# Nanobody replacements at a helix and strand of TonB

The starting design is a nanobody modelled against TonB, a bacterial protein that energizes transport across the outer membrane. It sits over a helix and a neighbouring strand.

Target sequence: MAQRVSPAQEPRVDRAVGRERYLARLLRLIERQKSYPGAARRRNLEGRVEVSFTISCSGAVTDLQVAGGHGMLRKSARRAVQRALPLPAPPSGVKCPTRVRYRMLFELH

Starting nanobody: QVQLVESGGGLVQTGGSLRLSCAASGRTRSINAMGWFRQAPGKEREFVSSINFLLDSTFYANSVKGRFTISRDNAKNTVYLQMNSLKAEDTAVYYCAANVRVGGLLGSPSDVDYWGQGTQVTVSS

Predicted starting complex, target first:
């Protein structure tokens, strides 16, 4: 009876905006698990790592690929994704399964 | 912190084109997305377009799809909005916007961390 009220508070759901919002949520969850390797910090190693994976309609992650940057940074990036599991499922209106690709940054200010 | 300066606004006839530019300065390495919002008199500021630098992806409001194209020049920390087939309803102050938060979401005014001063676009017949 009142269950429809929650979706009604999401008024500007464009499919492109909905996907952007979903992906931004995934990045936030993964970034919460990111840690700067101590050895990399001591050596002032910085860089970006390209992270990609497929996410299913249930939120399952497959084919996790990590490329670029120094090996220590790649290891940290992979662990961050693994620690963030389980990830939320794509909401209705967001195509699934879908490939996610983003740049994870490691910077020392 | 981050400063955004727009240029390229002006007066144009219906069906015409304009190209807006937004140059970012200051702590630009922290910027995860840049984009454009607009506000017509008496209306709320609304999303137009954005580039997410983390996802390397562009996004558009339905009202501008196929007419507007957002792009960037990485070397200059500058984004552009090419506006074609302009209509009277595109008349507004256009604001550059930047997001420095994780995820780079830039779909509503509450997502914006830094605003430009705005540039007027007026479309007349």
């Amino acid at each position: 009876m009142a269950q429809r009220v929650s979706p009604a508070q999401e008024p500007r759901v464009d499919r492109a905006v909905g996907r952007e919002r979903y992906l931004a949520r995934l990045l936030r969850l993964i970034e919460r698990q990111k840690s700067y390797p101590g050895a990399a910090r001591r050596r002032n190693l910085e860089g970006r790592v390209e992270v990609s994976f497929t996410i299913s309609c249930s939120g399952a992650v497959t084919d996790l690929q990590v490329a670029g940057g120094h090996g220590m940074l790649r290891k940290s990036a992979r662990r961050a994704v693994q620690r963030a599991l389980p990830l939320p499922a794509p909401p209705s209106g967001v195509k699934c399964p879908t490939r996610v690709r983003y740049r994870m940054l490691f910077e020392l200010h | 912190q981050v400063q955004l300066v727009e240029s390229g606004g002006g007066l144009v006839q219906t069906g015409g084109s304009l190209r807006l530019s937004c140059a970012a300065s200051g702590r630009t390495r922290s910027i995860n997305a840049m984009g454009w919002f607009r506000q017509a008199p008496g209306k709320e500021r609304e999303f137009v377009s954005s580039i997410n630098f983390l996802l390397d992806s562009t996004f558009y409001a339905n009202s501008v799809k196929g007419r507007f194209t957002i792009s960037r020049d990485n070397a200059k920390n500058t984004v552009y909005l090419q506006m074609n087939s302009l209509k009277a309803e595109d008349t507004a102050v256009y604001y550059c916007a930047a997001n420095v938060r994780v995820g780079g979401l830039l779909g509503s005014p509450s997502d914006v961390d830094y605003w430009g001063q705005g540039t007027q676009v007026t479309v007349s017949s």

Numbering is sequential along each chain, with no antibody scheme. All structures and outcomes here are a model's predictions, unchecked by experiment.

In the binder's CDR2, Leu54 and Leu55 cover TonB Leu27, and Leu55 also meets TonB Leu23. The Leu54 backbone and the Asp56 side chain both engage TonB Arg103 on the strand. Binder Phe59 and CDR3 lie along the helix, while CDR1 Arg29 pairs with TonB Glu107. Each trial is compared with the parent sequence, the best design up to that point.

## Trial 1: Phe53→Tyr/Val102→Leu/Gly103→Ile

These replacements are predicted to impair binding severely. In the parent sequence, Val102 rests against TonB Arg28 and Glu31, Gly103 skims TonB Ala24 and Leu27, and Phe53 grazes the strand. The variant cannot be placed reliably. All three side chains grow, so crowding is plausible.

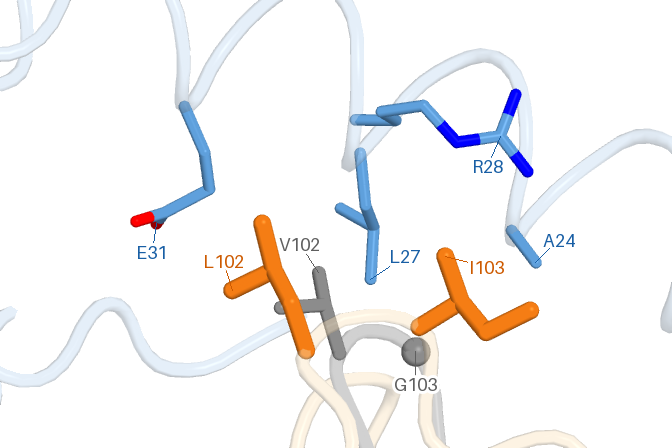
Val102→Leu/Gly103→Ile near TonB Ala24, Leu27, Arg28 and Glu31, with old side chains gray, new ones orange and target residues blue. These views use one predicted model apiece and draw its polar contacts as dashes; the discussion ignores those that don't recur across predictions.

## Trial 2: Val102→Ile/Leu105→Ala/Ser108→Asp

This CDR3 variant scores above the parent sequence and takes its place. Ile102 keeps TonB Glu31, Ala105 keeps TonB Glu20 and Arg21 but releases Ala24, and Asp108 brings a negative charge to the edge of TonB Arg21. Binder Ser50 gains a hydrogen bond to TonB Glu20, and binder Leu54 reaches TonB Leu105. The loop may settle better, though no replacement can be credited alone.

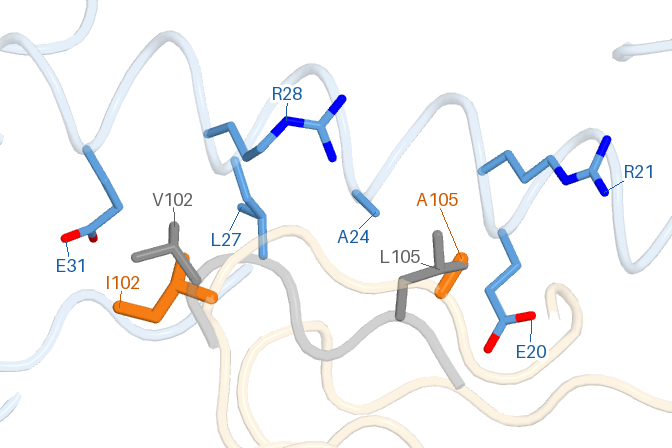
Leu105→Ala/Val102→Ile beside TonB Glu20, Arg21, Ala24 and Glu31.

## Trial 3: Arg29→Asn/Gly107→Ile

By the model, this pair is much less likely to bind. Arg29 is only loosely in touch with TonB Glu107 by now, while the backbone of binder Gly107 hydrogen-bonds to TonB Glu20. No dependable pose emerges. The lost charge or isoleucine's branching close to the backbone could be responsible.

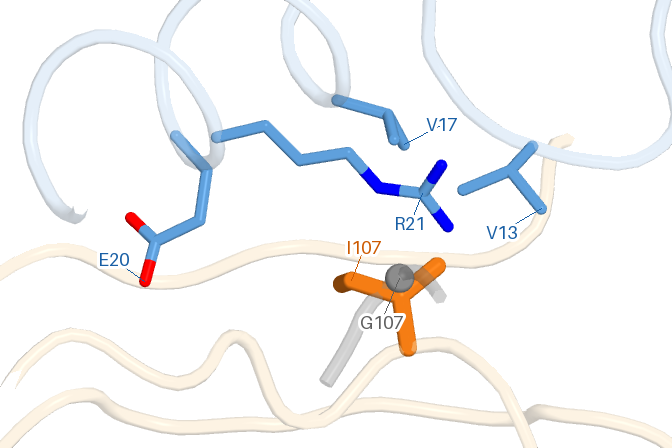
Gly107→Ile near TonB Val17, Glu20 and Arg21.

## Trial 4: Gly104→Leu/Gly107→Phe

Replacing these two CDR3 glycines is predicted to boost binding, and both changes are kept. Leu104 only brushes TonB Ala24, as glycine did. Phe107 trades the backbone hydrogen bond for contact with TonB Val17, Glu20 and Arg21, whose carbon chains can support a flat ring.

The pose also shifts: binder Ser57 takes over from Ser50 in bonding to TonB Glu20, and binder Arg29 pairs with TonB Glu46. The ring is the likelier contributor, but it is not tested alone.

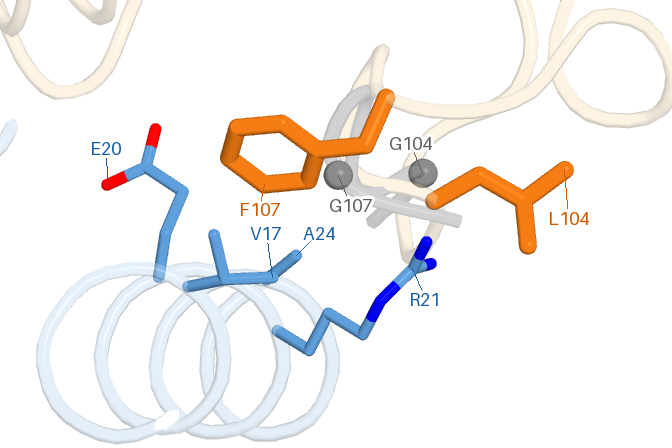
Gly107→Phe/Gly104→Leu along TonB Val17, Glu20, Arg21 and Ala24.

## Trial 5: Leu54→Asp/Leu55→Ile/Leu104→Phe

The triple replacement scores far below the parent sequence. Binder Leu54 and Leu55 ordinarily cover TonB Leu23, Leu27 and Leu105, whereas Leu104 is peripheral. The model finds no convincing placement. Putting aspartate's charge against leucines is a likely cost, although the other changes may contribute.

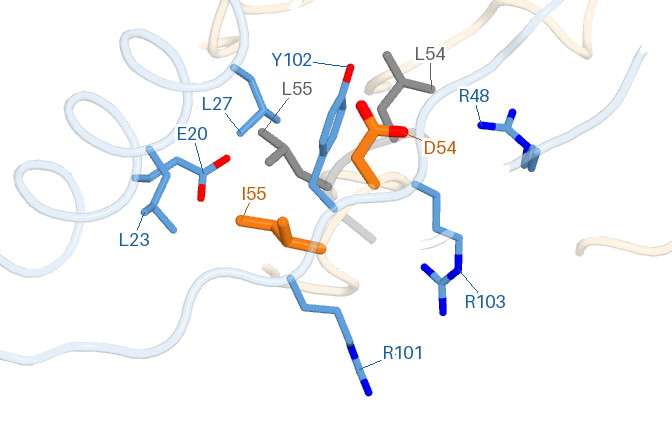
Leu54→Asp/Leu55→Ile near TonB Leu23, Leu27 and Arg103.

## Trial 6: Phe59→Asn/Phe107→Glu

Exchanging both rings for polar groups is predicted to diminish binding sharply. Asn59 only grazes TonB Ala16, Val17 and Glu20, which phenylalanine covered. Glu107 in the binder keeps TonB Val17 and forms a salt bridge with TonB Arg21. That bridge apparently cannot make up for the lost nonpolar surface.

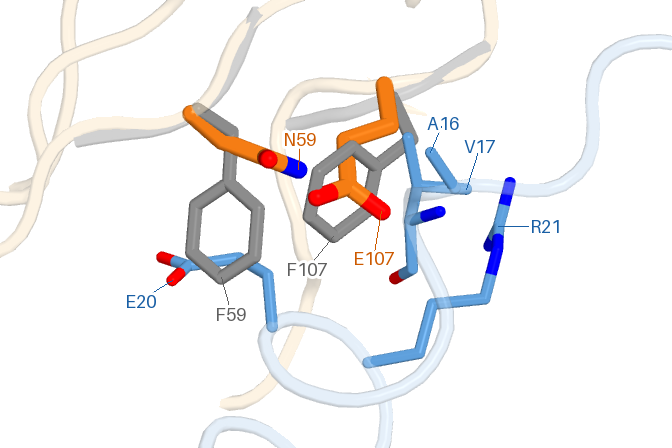
Phe107→Glu/Phe59→Asn beside TonB Ala16, Val17, Glu20 and Arg21, with the old binder laid onto the new pose.

## Trial 7: Gly103→Ser/Asp108→Phe

The model makes this variant far less likely to bind. Gly103 lies lightly against TonB Ala24, Arg25 and Arg28, and Asp108 now forms a salt bridge with TonB Arg21. The variant's position is unresolved. Phenylalanine cannot supply that charge, and serine may crowd the helix or disturb a turn that needs glycine.

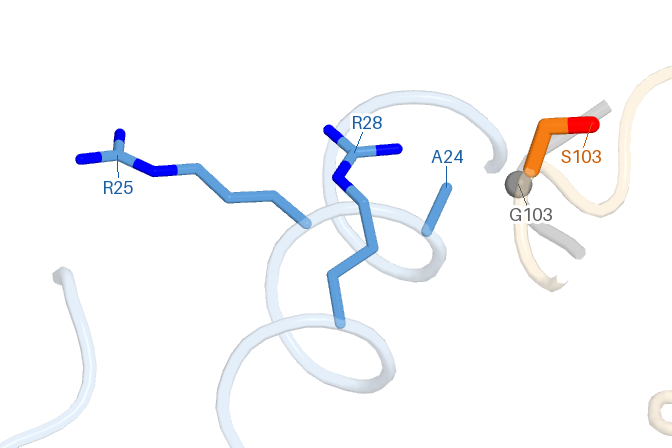
Gly103→Ser near TonB Ala24, Arg25 and Arg28.

## Trial 8: Leu55→Phe/Ser57→Ala/Phe59→Ile

Together these CDR2 replacements score well below the parent sequence. Phe55 keeps both target leucines and adds TonB Tyr102. However, Ala57 has no hydroxyl for TonB Glu20, and Ile59 retains only TonB Ala16. The bridge from binder Asp108 to TonB Arg21 also disappears, suggesting a looser hold on the helix.

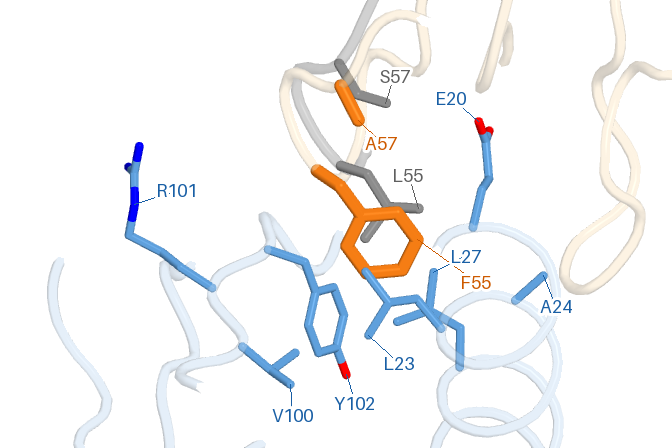
Leu55→Phe/Ser57→Ala near TonB Glu20, Leu23, Leu27 and Tyr102.

## Trial 9: Asp56→Asn/Ser57→Lys/Asp111→Pro

A large impairment of binding is predicted for this set. It removes the salt bridges from Asp56 to TonB Arg103 and from Asp111 to TonB Arg21, along with Ser57's bond to TonB Glu20. No trustworthy complex results. Making the binder more positive probably suits this arginine-rich surface poorly.

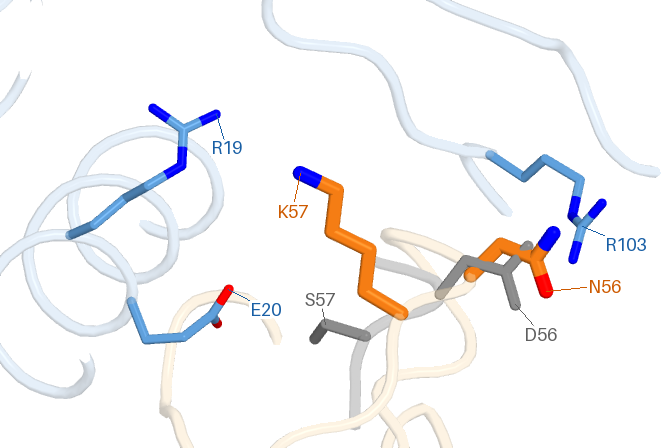
Asp56→Asn/Ser57→Lys near TonB Arg19, Glu20 and Arg103.

## Trial 10: Leu55→Gln/Ile102→Trp

This pair falls far below the parent sequence in score. Leu55 normally meets TonB Leu23 and Leu27, while Ile102 lies against TonB Leu27, Arg28 and Glu31. The model cannot settle on a pose. A polar amide and a bulky ring may each disrupt the cover over TonB Leu27.

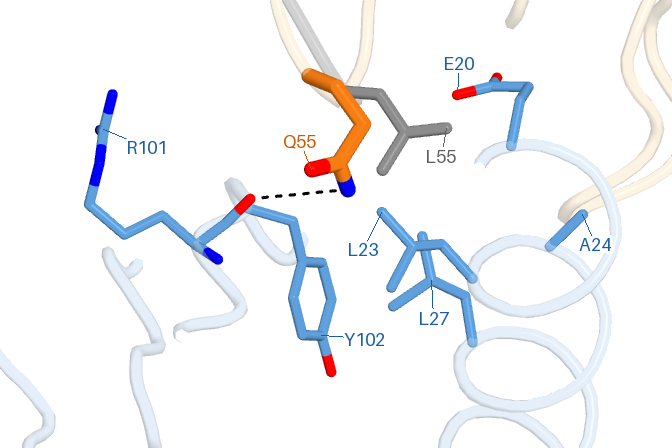
Leu55→Gln near TonB Leu23, Leu27 and Tyr102.

## Trial 11: Leu55→Gln/Gly103→Ser

These two replacements are predicted to diminish binding greatly. Glutamine again replaces the leucine facing TonB Leu23 and Leu27, serine adds bulk near TonB Ala24, and the placement is uncertain. Both have appeared in other low-scoring combinations, so their effects cannot be separated.

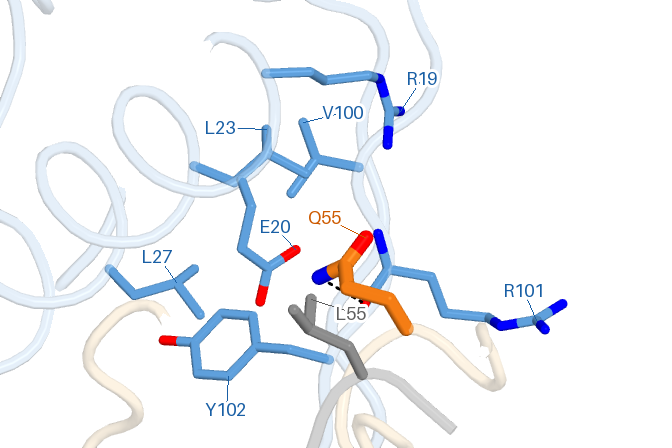
Leu55→Gln beside TonB Glu20, Leu23 and Leu27.

## Trial 12: Leu55→Phe/Ser57→Thr

With these changes the nanobody is much less likely to bind, by the model. Thr57 preserves the hydrogen bond to TonB Glu20, and Phe55 extends beyond the target's leucines to its Glu20, Ala24 and Tyr102. Yet binder Leu54 loses TonB Leu105, as in trial 8. The ring may displace its neighbour, though the contacts hardly explain so large a drop.

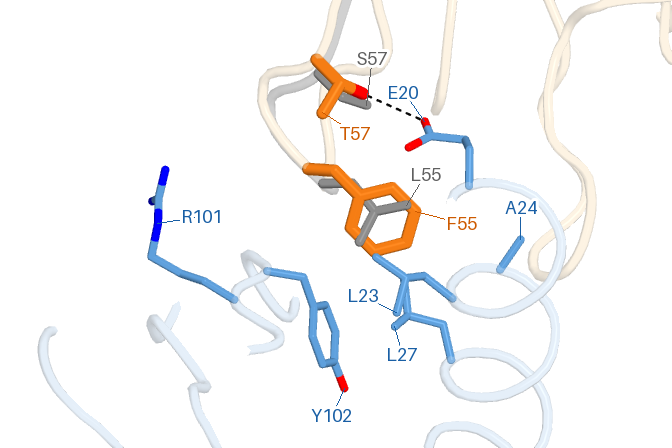
Leu55→Phe/Ser57→Thr among TonB Glu20, Leu23, Leu27 and Tyr102.

## Trial 13: Leu55→Phe/Phe59→Gly

The predicted effect of this pair is to impair binding heavily. Phenylalanine again enlarges the side chain facing TonB Leu23 and Leu27, while glycine removes the ring covering TonB Ala16, Val17 and Glu20. Unlike the earlier Phe55 variants, this one has no credible pose, perhaps because position 59 offers no side chain.

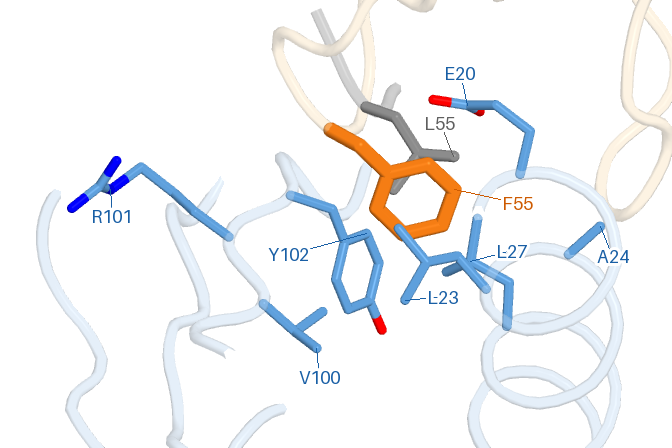
Leu55→Phe near TonB Leu23, Leu27 and Tyr102.

## Trial 14: Leu55→Arg/Phe59→Val

This combination scores far below the parent sequence. Arg55 forms a salt bridge with TonB Glu20 and touches TonB Leu23 and Tyr102, but neither it nor binder Leu54 covers TonB Leu27. Val59 loses TonB Ala16. Once more, a new charge pair seems a poor exchange for hydrophobic contact.

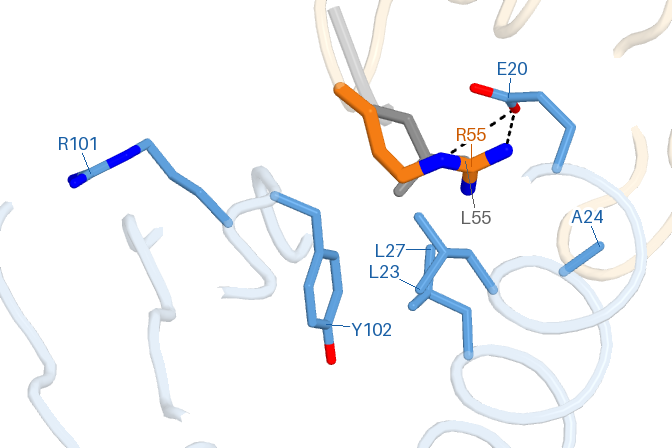
Leu55→Arg beside TonB Glu20, Leu23, Leu27 and Tyr102.

## Trial 15: Asn99→Leu

This single CDR3 replacement is predicted to improve binding and joins the parent sequence. Neither asparagine nor leucine contacts the target consistently. The only new proximity is between two positive residues, binder Arg72 and TonB Arg48, so the contacts do not explain the gain. Leucine might support the loop from within.

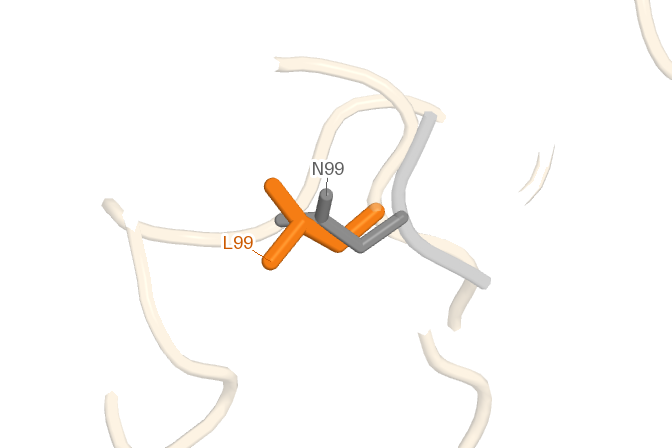
Asn99→Leu, with no target residue close enough to be drawn.

## Trial 16: Asp56→Asn/Ser57→Tyr

The model rates this pair far less likely to bind. Asn56 gives up the salt bridge with TonB Arg103. Tyr57 loses serine's hydrogen bond and only skims TonB Arg19, Glu20, Leu23 and Arg99. Binder Leu54 and Ile102 each lose a target leucine too, suggesting that the two polar links help seat the hydrophobic core.

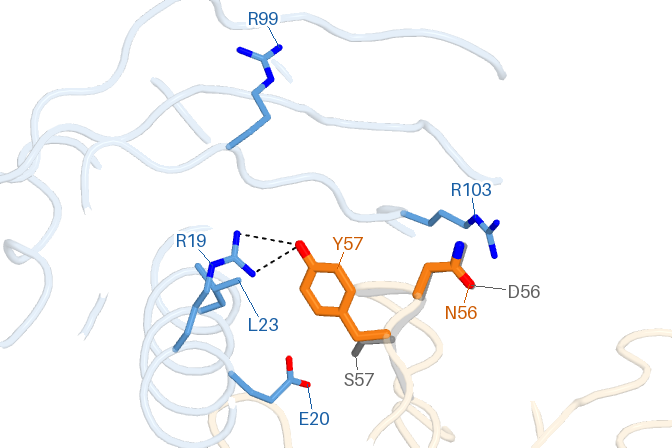
Ser57→Tyr/Asp56→Asn near TonB Arg19, Glu20, Leu23 and Arg103.

## The resulting design

The best design comes from trial 15 and carries Asn99→Leu/Val102→Ile/Gly104→Leu/Leu105→Ala/Gly107→Phe/Ser108→Asp, all in CDR3. It scores far above the starting design, with a confidently predicted interface.

Final nanobody: QVQLVESGGGLVQTGGSLRLSCAASGRTRSINAMGWFRQAPGKEREFVSSINFLLDSTFYANSVKGRFTISRDNAKNTVYLQMNSLKAEDTAVYYCAALVRIGLALFDPSDVDYWGQGTQVTVSS

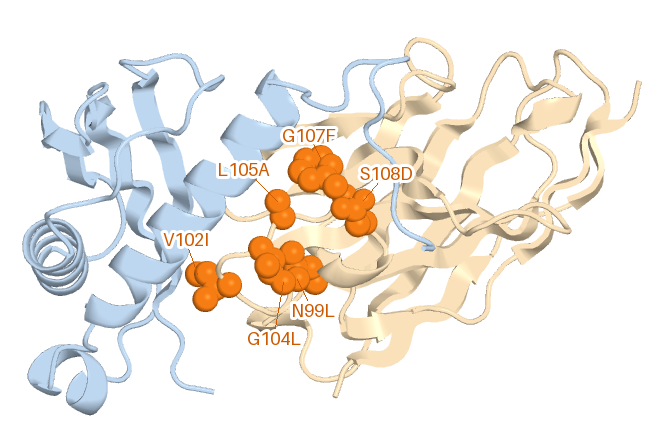
The final complex, with TonB pale blue, the binder pale orange and side chains that differ from the start as orange spheres.

## What TonB wants from a binder

The predictions favor aliphatic cover over TonB Leu23, Leu27 and Leu105, supplied by binder Leu54, Leu55 and Ile102, with Leu54's backbone bonded to TonB Arg103. They also favor aromatic rings at binder positions 59 and 107, over the helix around TonB Val17 and Glu20.

Around this core, the preferred design places Asp56 against TonB Arg103, Asp108 and Asp111 against TonB Arg21, Ser57's hydroxyl against TonB Glu20, and Arg29 against TonB Glu46. Its CDR3 keeps small residues at 103 and 105, and leucine at 99 for an apparently indirect benefit.

The predictions argue against replacing Leu55 or Gly103, shrinking Phe59, removing the aspartates, or trading hydrophobic cover for a salt bridge. Only Asn99→Leu is tested alone, so the other preferences are inferred from combinations.